Nanobody against the type IV pilus assembly protein PilZ from Terriglobales: what each mutation did at the interface

The target is a PilZ protein annotated for type IV pilus assembly; the sequence may be one domain of it. The binder is a single-domain antibody (VHH). Both are numbered sequentially along the chains shown, so the binder numbers are not Kabat or IMGT.

Target sequence: MNMDDRRKFERIALPDSTKVFAHDKQGERLGRVRVIGRGGLLIETRQAFDPGSHHELVLVDDTEGIKRPVPAVARYITPQGIGFEFETLEPDAAVEIGVIIGKYYSATAGH

Starting binder sequence: QVQLVESGGGSVQAGGSLRLSCAASGSTSNIYQMGWYRQAPGKQRELVAAINIYGGTNYADFVKGRFTISRDNAKNTVYLQMNSLKPEDTAVYYCKASLVTEDPDPRTISYWGQGTQVTVSS

Predicted structure:
């Protein structure tokens, strides 16, 4: 299977023990990342977000030393959190998102 | 179906205050967030403030500290307290309710009010 053809549609649930978070650009923690893929993420949060609004999220994974701005658009609201779609990512951000996905992919869903 | 009715708009001198209200009716059980947006002539509609069912709020940078959004916990009614009003706050203010579907492919559905005019004169 061509990995490029699947990257847009694959998202993984991060294990509960995972310390991957989203912060705002001022450094305030928004919440834990529950689901991540190459095209977006779901943040477990009680914060209010406006669907369609643009944000500079900061993706933080202390175990990988990741602290990366990722531009995203809020897309949907659920009782569990807010789904975001990534905008155009800089290459370093795309790589680091891929690192997180690859690290947890075999632990949560077979390939 | 959700209907939103705004009230409390009007004219005020710069430095004054207004309190907007928005009451939601109809099929309101799935409303997870309500908010206020504004549109001045020749400008894009922009977020002013939003509040969710948990009481979490989101304020646009330009209104932080002057406006306060609140929600009646028992009702689908939100308020916008607007203090220290400036002429640049002159706009039509719209209420928005955001609902989400509950299936495995969640989508956000929005309903808008008709708008209420706020005019701030110097």
């Amino acid at each position: 299977m061509n990995m490029d053809d699947r990257r847009k549609f694959e998202r993984i649930a991060l294990p509960d023990s995972t310390k991957v978070f989203a912060h705002d650009k001022q450094g305030e923690r928004l919440g834990r990342v529950r689901v991540i893929g190459r095209g977006g993420l779901l943040i477990e949060t009680r914060q209010a977000f406006d669907p369609g609004s643009h944000h500079e999220l900061v993706l933080v994974d202390d175990t990988e030393g990741i602290k990366r701005p990722v531009p995203a658009v809020a897309r949907y609201i659920t009782p569990q959190g807010i789904g975001f779609e990534f905008e155009t990512l800089e290459p370093d951000a795309a790589v680091e998102i891929g690192v997180i996905i690859g690290k947890y992919y075999s632990a949560t869903a077979g390939h | 179906q959700v209907q939103l009715v705004e009230s409390g708009g009007g004219s005020v001198q710069a430095g004054g205050s207004l309190r907007l209200s928005c009451a939601a009716s109809g099929s309101t059980s799935n409303i997870y967030q309500m908010g206020w947006y504004r549109q001045a002539p020749g400008k894009q509609r922009e977020l002013v403030a939003a509040i969710n069912i948990y009481g979490g709020t989101n304020y646009a940078d330009f209104v932080k500290g002057r406006f306060t959004i609140s929600r009646d916990n028992a009702k689908n009614t939100v308020y916008l307290q607007m203090n220290s009003l400036k002429p640049e706050d002159t706009a039509v203010y719209y209420c928005k309710a955001s609902l989400v579907t509950e299936d495995p492919d969640p989508r956000t559905i929005s309903y808008w009010g008709q708008g209420t005019q706020v005019t701030v004169s110097s």

Everything below, poses and outcomes alike, was computed by structure prediction; nothing was measured, and whether any of these designs really binds is unknown.

The site on the target combines a loop, R46 to P51, with a strand, R75 to T78, that runs into P79. E85 sits on a neighboring strand. The surface is mixed: A48, F49, I77 and P79 are nonpolar, R46 and R75 are positive, and D50 and E85 are negative. In the starting model, binder CDR1 put Y32 on P79 and Q33 on A48 and I77, with Q33 also hydrogen-bonding to the backbone of F49. In CDR2, N52, Y54 and N58 covered R46, A48 and P79. In CDR3, K96 paired with D50, V100 touched I77, P106 lay on Y76 and T78, and T108 met P51 and the backbone of R75 and I77. Framework residues Y37 and L47 also rested on D50. Each variant below is compared with the baseline, meaning the best design up to that point.

The first variant was G56L, in CDR2. Predicted binding verdict for G56L in the binder: far worse. G56 made only slight contact with target R46 and A48, and the leucine variant gave no pose that could be trusted. A likely reason is size, since leucine adds a bulky side chain where there had been none. The baseline stayed the starting design.

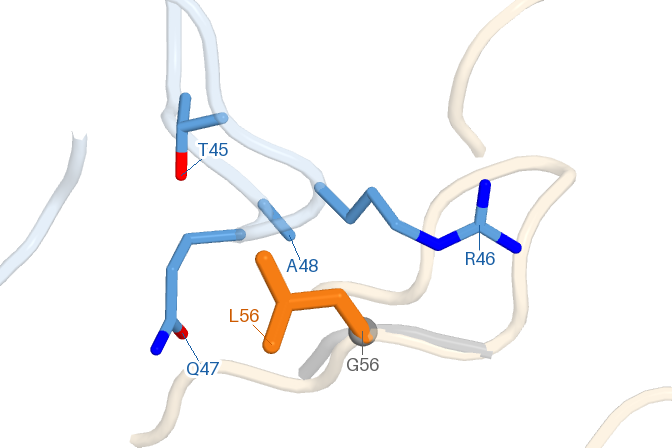
G56L in the binder, old side chain gray and new one orange, laid onto the earlier design's pose beside target residues T45, R46, Q47 and A48 in blue. These views use one predicted model apiece and draw its polar contacts as dashes; some don't hold up in repeat predictions, and the text doesn't count them.

Next came Y32L/G56L, which added a CDR1 mutation to the previous one. With this pair, the binder was predicted to bind the target far less avidly. Y32 had rested on target P79, but the model offered no reliable placement for L32 or L56. G56L had already failed alone, so this result says little about Y32L. The baseline was unchanged.

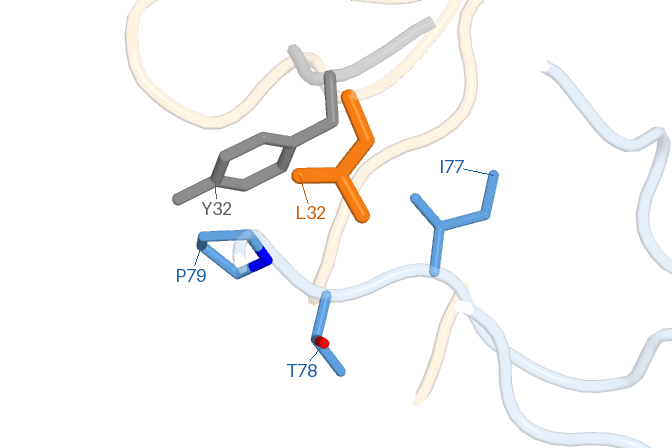
Y32L in the binder, laid onto the earlier design's pose near target residues I77, T78 and P79.

Then Y54D/N58W, both in CDR2. If tested, this variant should come out far behind the baseline, according to the prediction. Y54 had covered target R46 and hydrogen-bonded to the backbone of P79, while N58 had touched A48. Neither new residue could be placed with confidence. Aspartate gives up the broad aromatic ring that lay on R46, which may have mattered more than its favorable charge, but the pair doesn't separate the two mutations. The baseline stood.

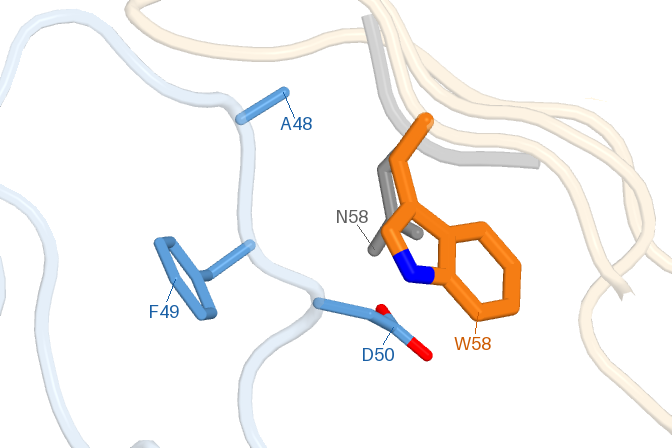
N58W in the binder, laid onto the earlier design's pose near target residues A48, F49 and D50.

Q33F/N58Y paired CDR1 with CDR2. Predicted binding verdict for Q33F/N58Y in the binder: far worse. Q33 had touched A48 and I77 and hydrogen-bonded to the backbone of F49; N58 had touched A48. The variant's pose was too uncertain to read contacts from. Phenylalanine has no polar group to replace that hydrogen bond, a plausible part of the loss, though N58Y may share the blame. The baseline held.

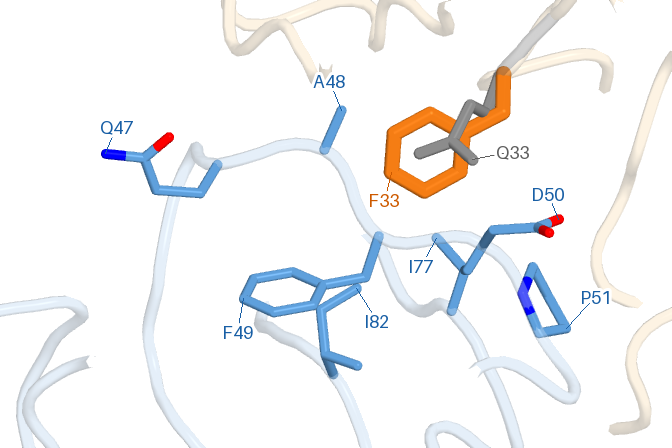
Q33F in the binder, laid onto the earlier design's pose, with target residues Q47, A48, F49, D50, P51, I77 and I82.

Q33E/Y54D changed two of the same positions to acids. With these mutations, the binder was predicted to bind the target far less avidly. The hydrogen bonds from Q33 to the F49 backbone and from Y54 to the P79 backbone were both put at risk, and no dependable pose came back. Q33E swaps a neutral side chain for a negative one in a region that includes target D50, so repulsion may have contributed. The baseline was kept.

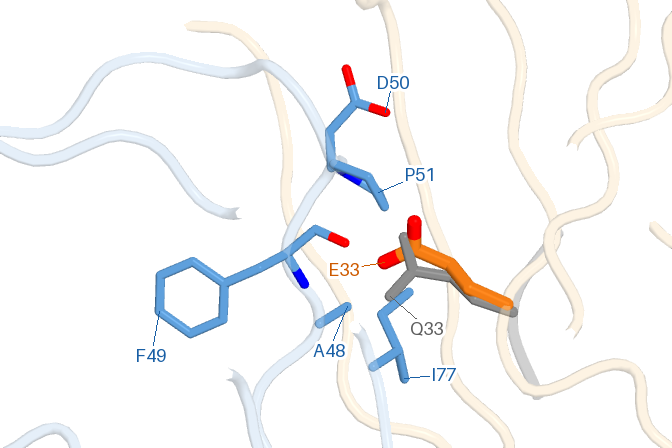
Q33E in the binder, laid onto the earlier design's pose near target residues A48, F49, D50, P51 and I77.

Y54R/V100T joined CDR2 to CDR3. If tested, it should come out far behind the baseline, by this prediction. Y54 had lain on R46, and V100 on I77; the new model was not trustworthy at either position. Arginine would bring a second positive charge toward R46, and threonine is more polar than valine beside I77. Either could have hurt, and the pair can't say which. The baseline remained the starting design.

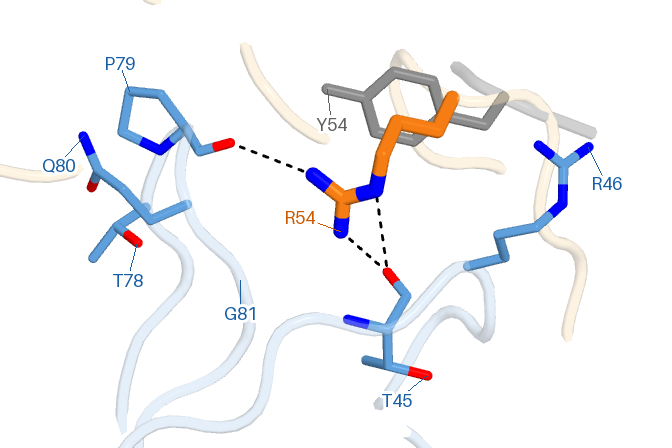
Y54R in the binder near target residues T45, R46, T78, P79, Q80 and G81.

N52E/N58S stayed within CDR2. Predicted binding verdict for N52E/N58S in the binder: far worse. N52 had hydrogen-bonded to the backbone of R46 and Q47 and touched A48, which N58 also touched. The variant had no settled pose. Serine is smaller than asparagine and offers less surface to A48, while glutamate adds both length and charge, so the cause stays open. The baseline did not move.

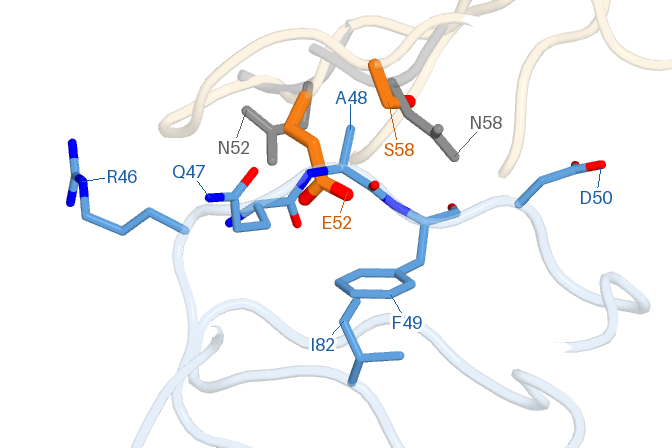
N58S and N52E in the binder, laid onto the earlier design's pose near target residues R46, Q47, A48, F49, D50 and I82.

G56S was a gentler mutation at a position already visited. With G56S, the binder was predicted to bind the target less avidly, a plain loss rather than a large one. The model again gave no firm placement. Even a small side chain seemed unwelcome near R46 and A48, which fits the idea that this spot favors glycine. The baseline was retained.

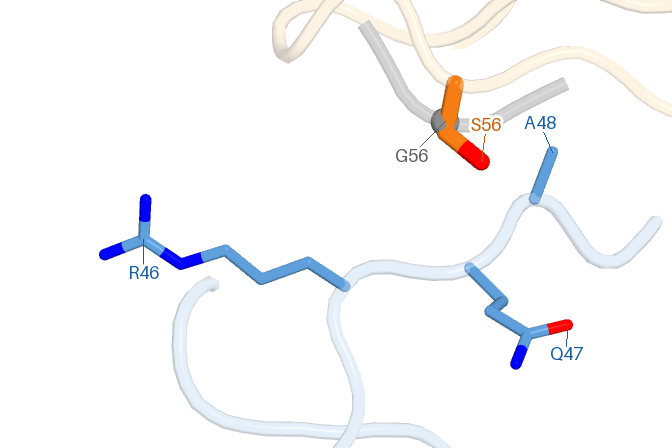
G56S in the binder near target residues R46, Q47 and A48.

N58L/T108S combined CDR2 and CDR3. If tested, it should come out far ahead of the baseline, according to the prediction. L58 touched A48, F49 and D50, where N58 had reached only A48, and a nonpolar side chain plausibly suits A48 and F49. S108 lost T108's steady contacts with P51, R75 and I77. Also gone were the A48 contacts of Q33 and N52 and the K96 salt bridge with D50. The gain belongs to the pair, and this variant became the new baseline.

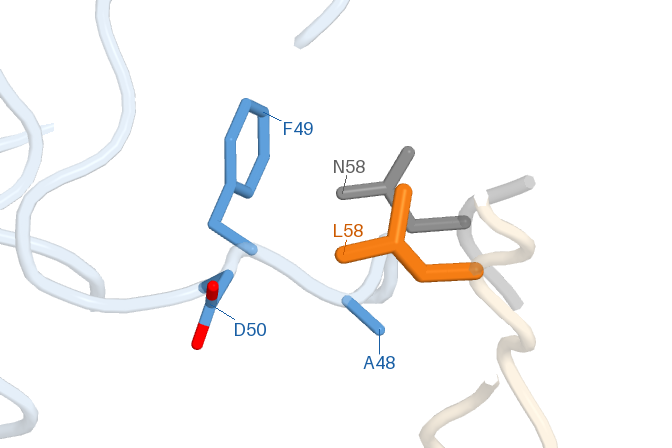
N58L in the binder near target residues A48, F49 and D50.

Y32L was now made alone on that new baseline. Predicted binding verdict for Y32L in the binder: improved. In this baseline Y32 touched target I77 and I82; L32 touched I77, T78 and P79 instead, while V100 lost its contact with T78. A compact nonpolar side chain probably suits the I77 and P79 surface. As the only mutation, it earns the credit, and the variant was carried forward.

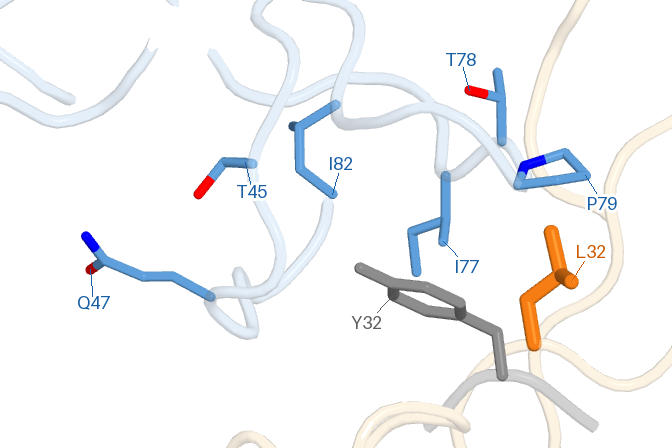
Y32L in the binder near target residues T45, Q47, I77, T78, P79 and I82.

L99T/S108T changed two CDR3 residues. With these mutations, the binder was predicted to bind the target about as before. Position 99 had no steady target contact in either version. S108 had been touching Y76 and hydrogen-bonding to the backbone of I77; T108 kept the hydrogen bond but not the Y76 contact. Serine and threonine share a hydroxyl, which may explain the small effect. The baseline was not replaced.

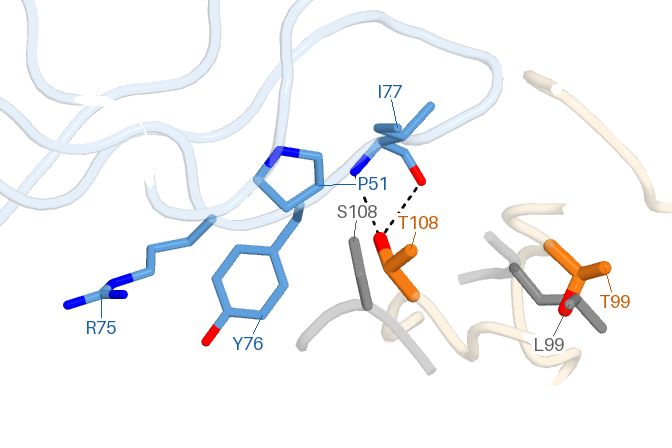
S108T and L99T in the binder near target residues P51, R75, Y76 and I77.

L32A/N52Y returned to CDR1 and CDR2. If tested, it should come out far behind the baseline, by this prediction. L32 had covered I77, T78 and P79, and N52 had hydrogen-bonded to the backbone of R46. The new pose could not be relied on. Alanine leaves much less nonpolar surface than leucine and tyrosine is much larger than asparagine, so either may have contributed. The baseline stayed.

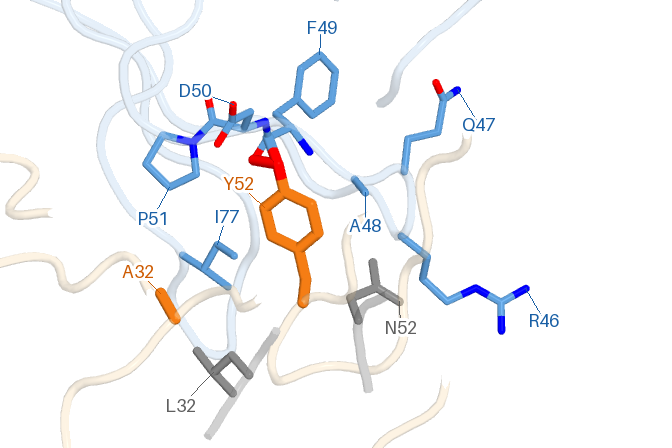
N52Y and L32A in the binder near target residues R46, Q47, A48, F49, D50, P51 and I77.

L32Q/Q33Y altered neighboring CDR1 residues. Predicted binding verdict for L32Q/Q33Y in the binder: far worse. The baseline had L32 on I77, T78 and P79, and Q33 on I77 with its hydrogen bond to the F49 backbone. Neither replacement was confidently placed. Glutamine is polar where leucine had met nonpolar I77 and P79, a likely handicap, but Q33Y could equally be at fault. The baseline was unaffected.

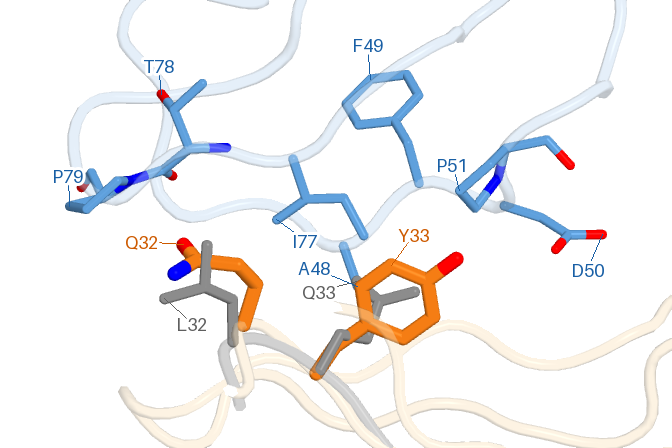
Q33Y and L32Q in the binder, laid onto the earlier design's pose near target residues A48, F49, D50, P51, I77, T78 and P79.

L32F/V100I made two nonpolar swaps. With these, the binder was predicted to bind the target less avidly. F32 kept I77 but lost T78 and P79, while I100 gained P79 in place of V100's slight contact with I77 and T78. The larger aromatic ring apparently covered this patch less well than leucine, though the effect of V100I isn't isolated. The baseline carried on.

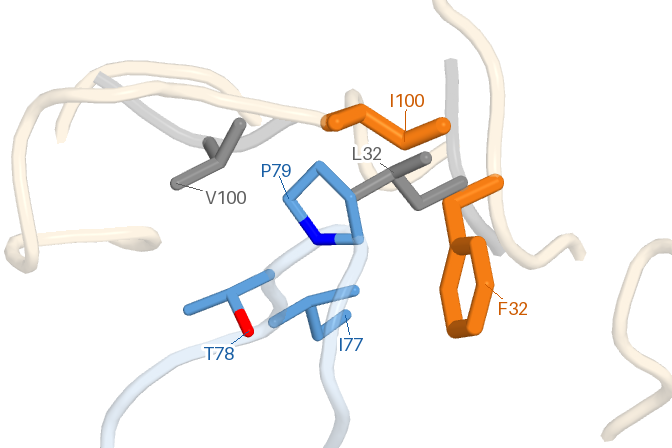
L32F and V100I in the binder near target residues I77, T78 and P79.

N52L/S108D changed a CDR2 and a CDR3 residue. If tested, it should come out far behind the baseline, according to the prediction. The binder settled in a different pose: L52 touched target I66, E96 and V99, and D108 formed a salt bridge with R68. The original R46 and I77 backbone hydrogen bonds from these positions were gone. Leucine can't replace asparagine's polar side chain, which may have helped unseat the original pose. The baseline was unchanged.

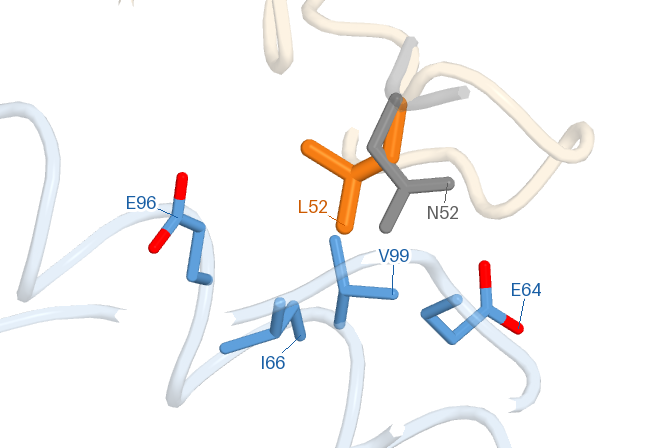
N52L in the binder, with the old binder laid onto the new pose, near target residues E64, I66, E96 and V99.

S108P was a single CDR3 mutation. Predicted binding verdict for S108P in the binder: steady. P108 kept the contact with Y76 but lost the hydrogen bond to the I77 backbone, as expected for a side chain without a hydroxyl. That bond therefore seems to count for little in the prediction. The baseline kept S108.

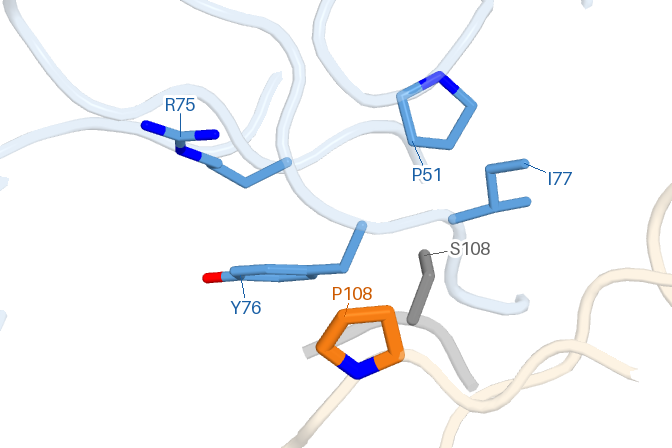
S108P in the binder near target residues P51, R75, Y76 and I77.

G56R/L58N altered two CDR2 residues. With these mutations, the binder was predicted to bind the target less avidly. R56 gained contact with R46 and Q47, but N58 held only A48, losing F49 and D50; N52 regained A48. Placing arginine against R46 brings like charges together, and asparagine gives up nonpolar surface, so both are suspects. The baseline remained in place.

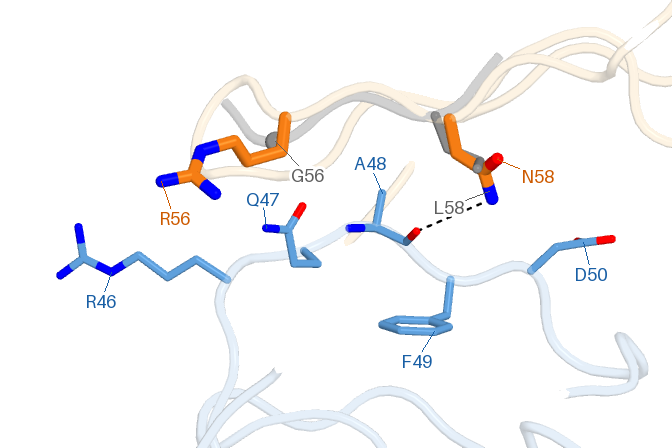
L58N and G56R in the binder near target residues R46, Q47, A48, F49 and D50.

L32V/L58T trimmed both leucines. If tested, it should come out behind the baseline, by this prediction. V32 kept I77 but lost T78 and P79; T58 kept A48 but lost F49 and D50. New contacts from N52 to A48 and V100 to T78 didn't make up for it. Smaller side chains with less nonpolar reach are the probable reason. The baseline stood.

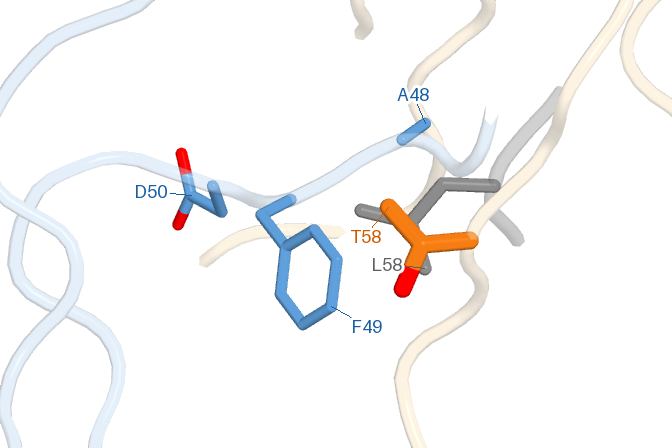
L58T in the binder near target residues A48, F49 and D50.

N52G/S108Y again paired CDR2 with CDR3. Predicted binding verdict for N52G/S108Y in the binder: far worse. The baseline's N52 hydrogen bond to the R46 backbone and S108's contacts with Y76 and I77 had no dependable counterpart in the new model. Glycine has no side chain to form the N52 bond, and tyrosine is far bulkier than serine; the pair leaves the cause unresolved. The baseline was not displaced.

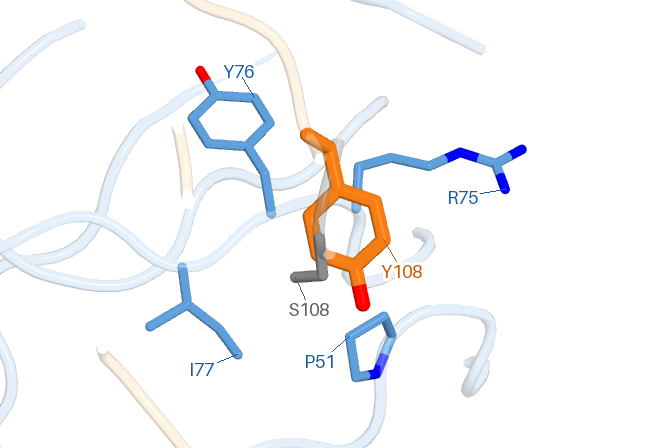
S108Y in the binder near target residues P51, R75, Y76 and I77.

The overall best was therefore the starting design plus Y32L/N58L/T108S, predicted to be far better than the start, with moderate confidence in its interface.

Final binder sequence: QVQLVESGGGSVQAGGSLRLSCAASGSTSNILQMGWYRQAPGKQRELVAAINIYGGTLYADFVKGRFTISRDNAKNTVYLQMNSLKPEDTAVYYCKASLVTEDPDPRSISYWGQGTQVTVSS

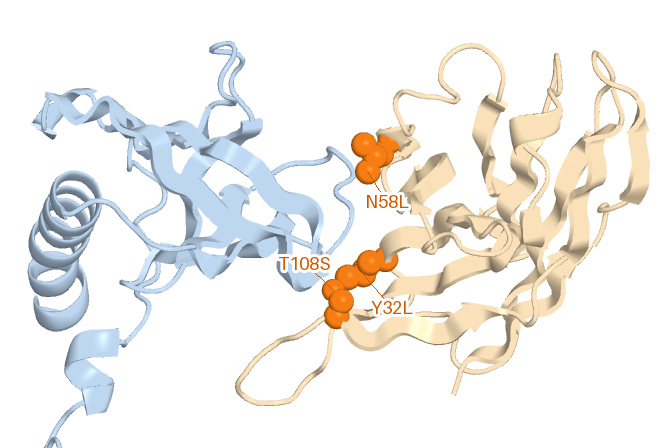
The whole final complex, target pale blue and binder pale orange, with the side chains that differ from the start as orange spheres.

So what does this target want from a binder? The predictions favor a leucine at 32, against target I77, T78 and P79; this is the best-supported lesson, because Y32L gained on its own. They also favor a leucine at 58, over A48, F49 and D50, though it arrived with T108S and every other mutation there was paired too. Keep G56: leucine and serine each lost alone, and arginine lost in a pair. Keep Q33, N52 and Y54 as well, for their hydrogen bonds to the backbone of F49, R46 and P79. Every variant that changed one of them fell far behind, but always alongside another mutation, so that advice is more cautious. Position 108 is forgiving of serine, threonine or proline, while aspartate and tyrosine appeared only in variants that failed badly. Y37 and L47 on D50, P106 on Y76, and the R107 salt bridge with E85 are part of the final model but were never varied, so their worth is untested. In general, avoid bulk at 56, avoid polar or trimmed side chains at 32, and be wary of adding positive charge near R46.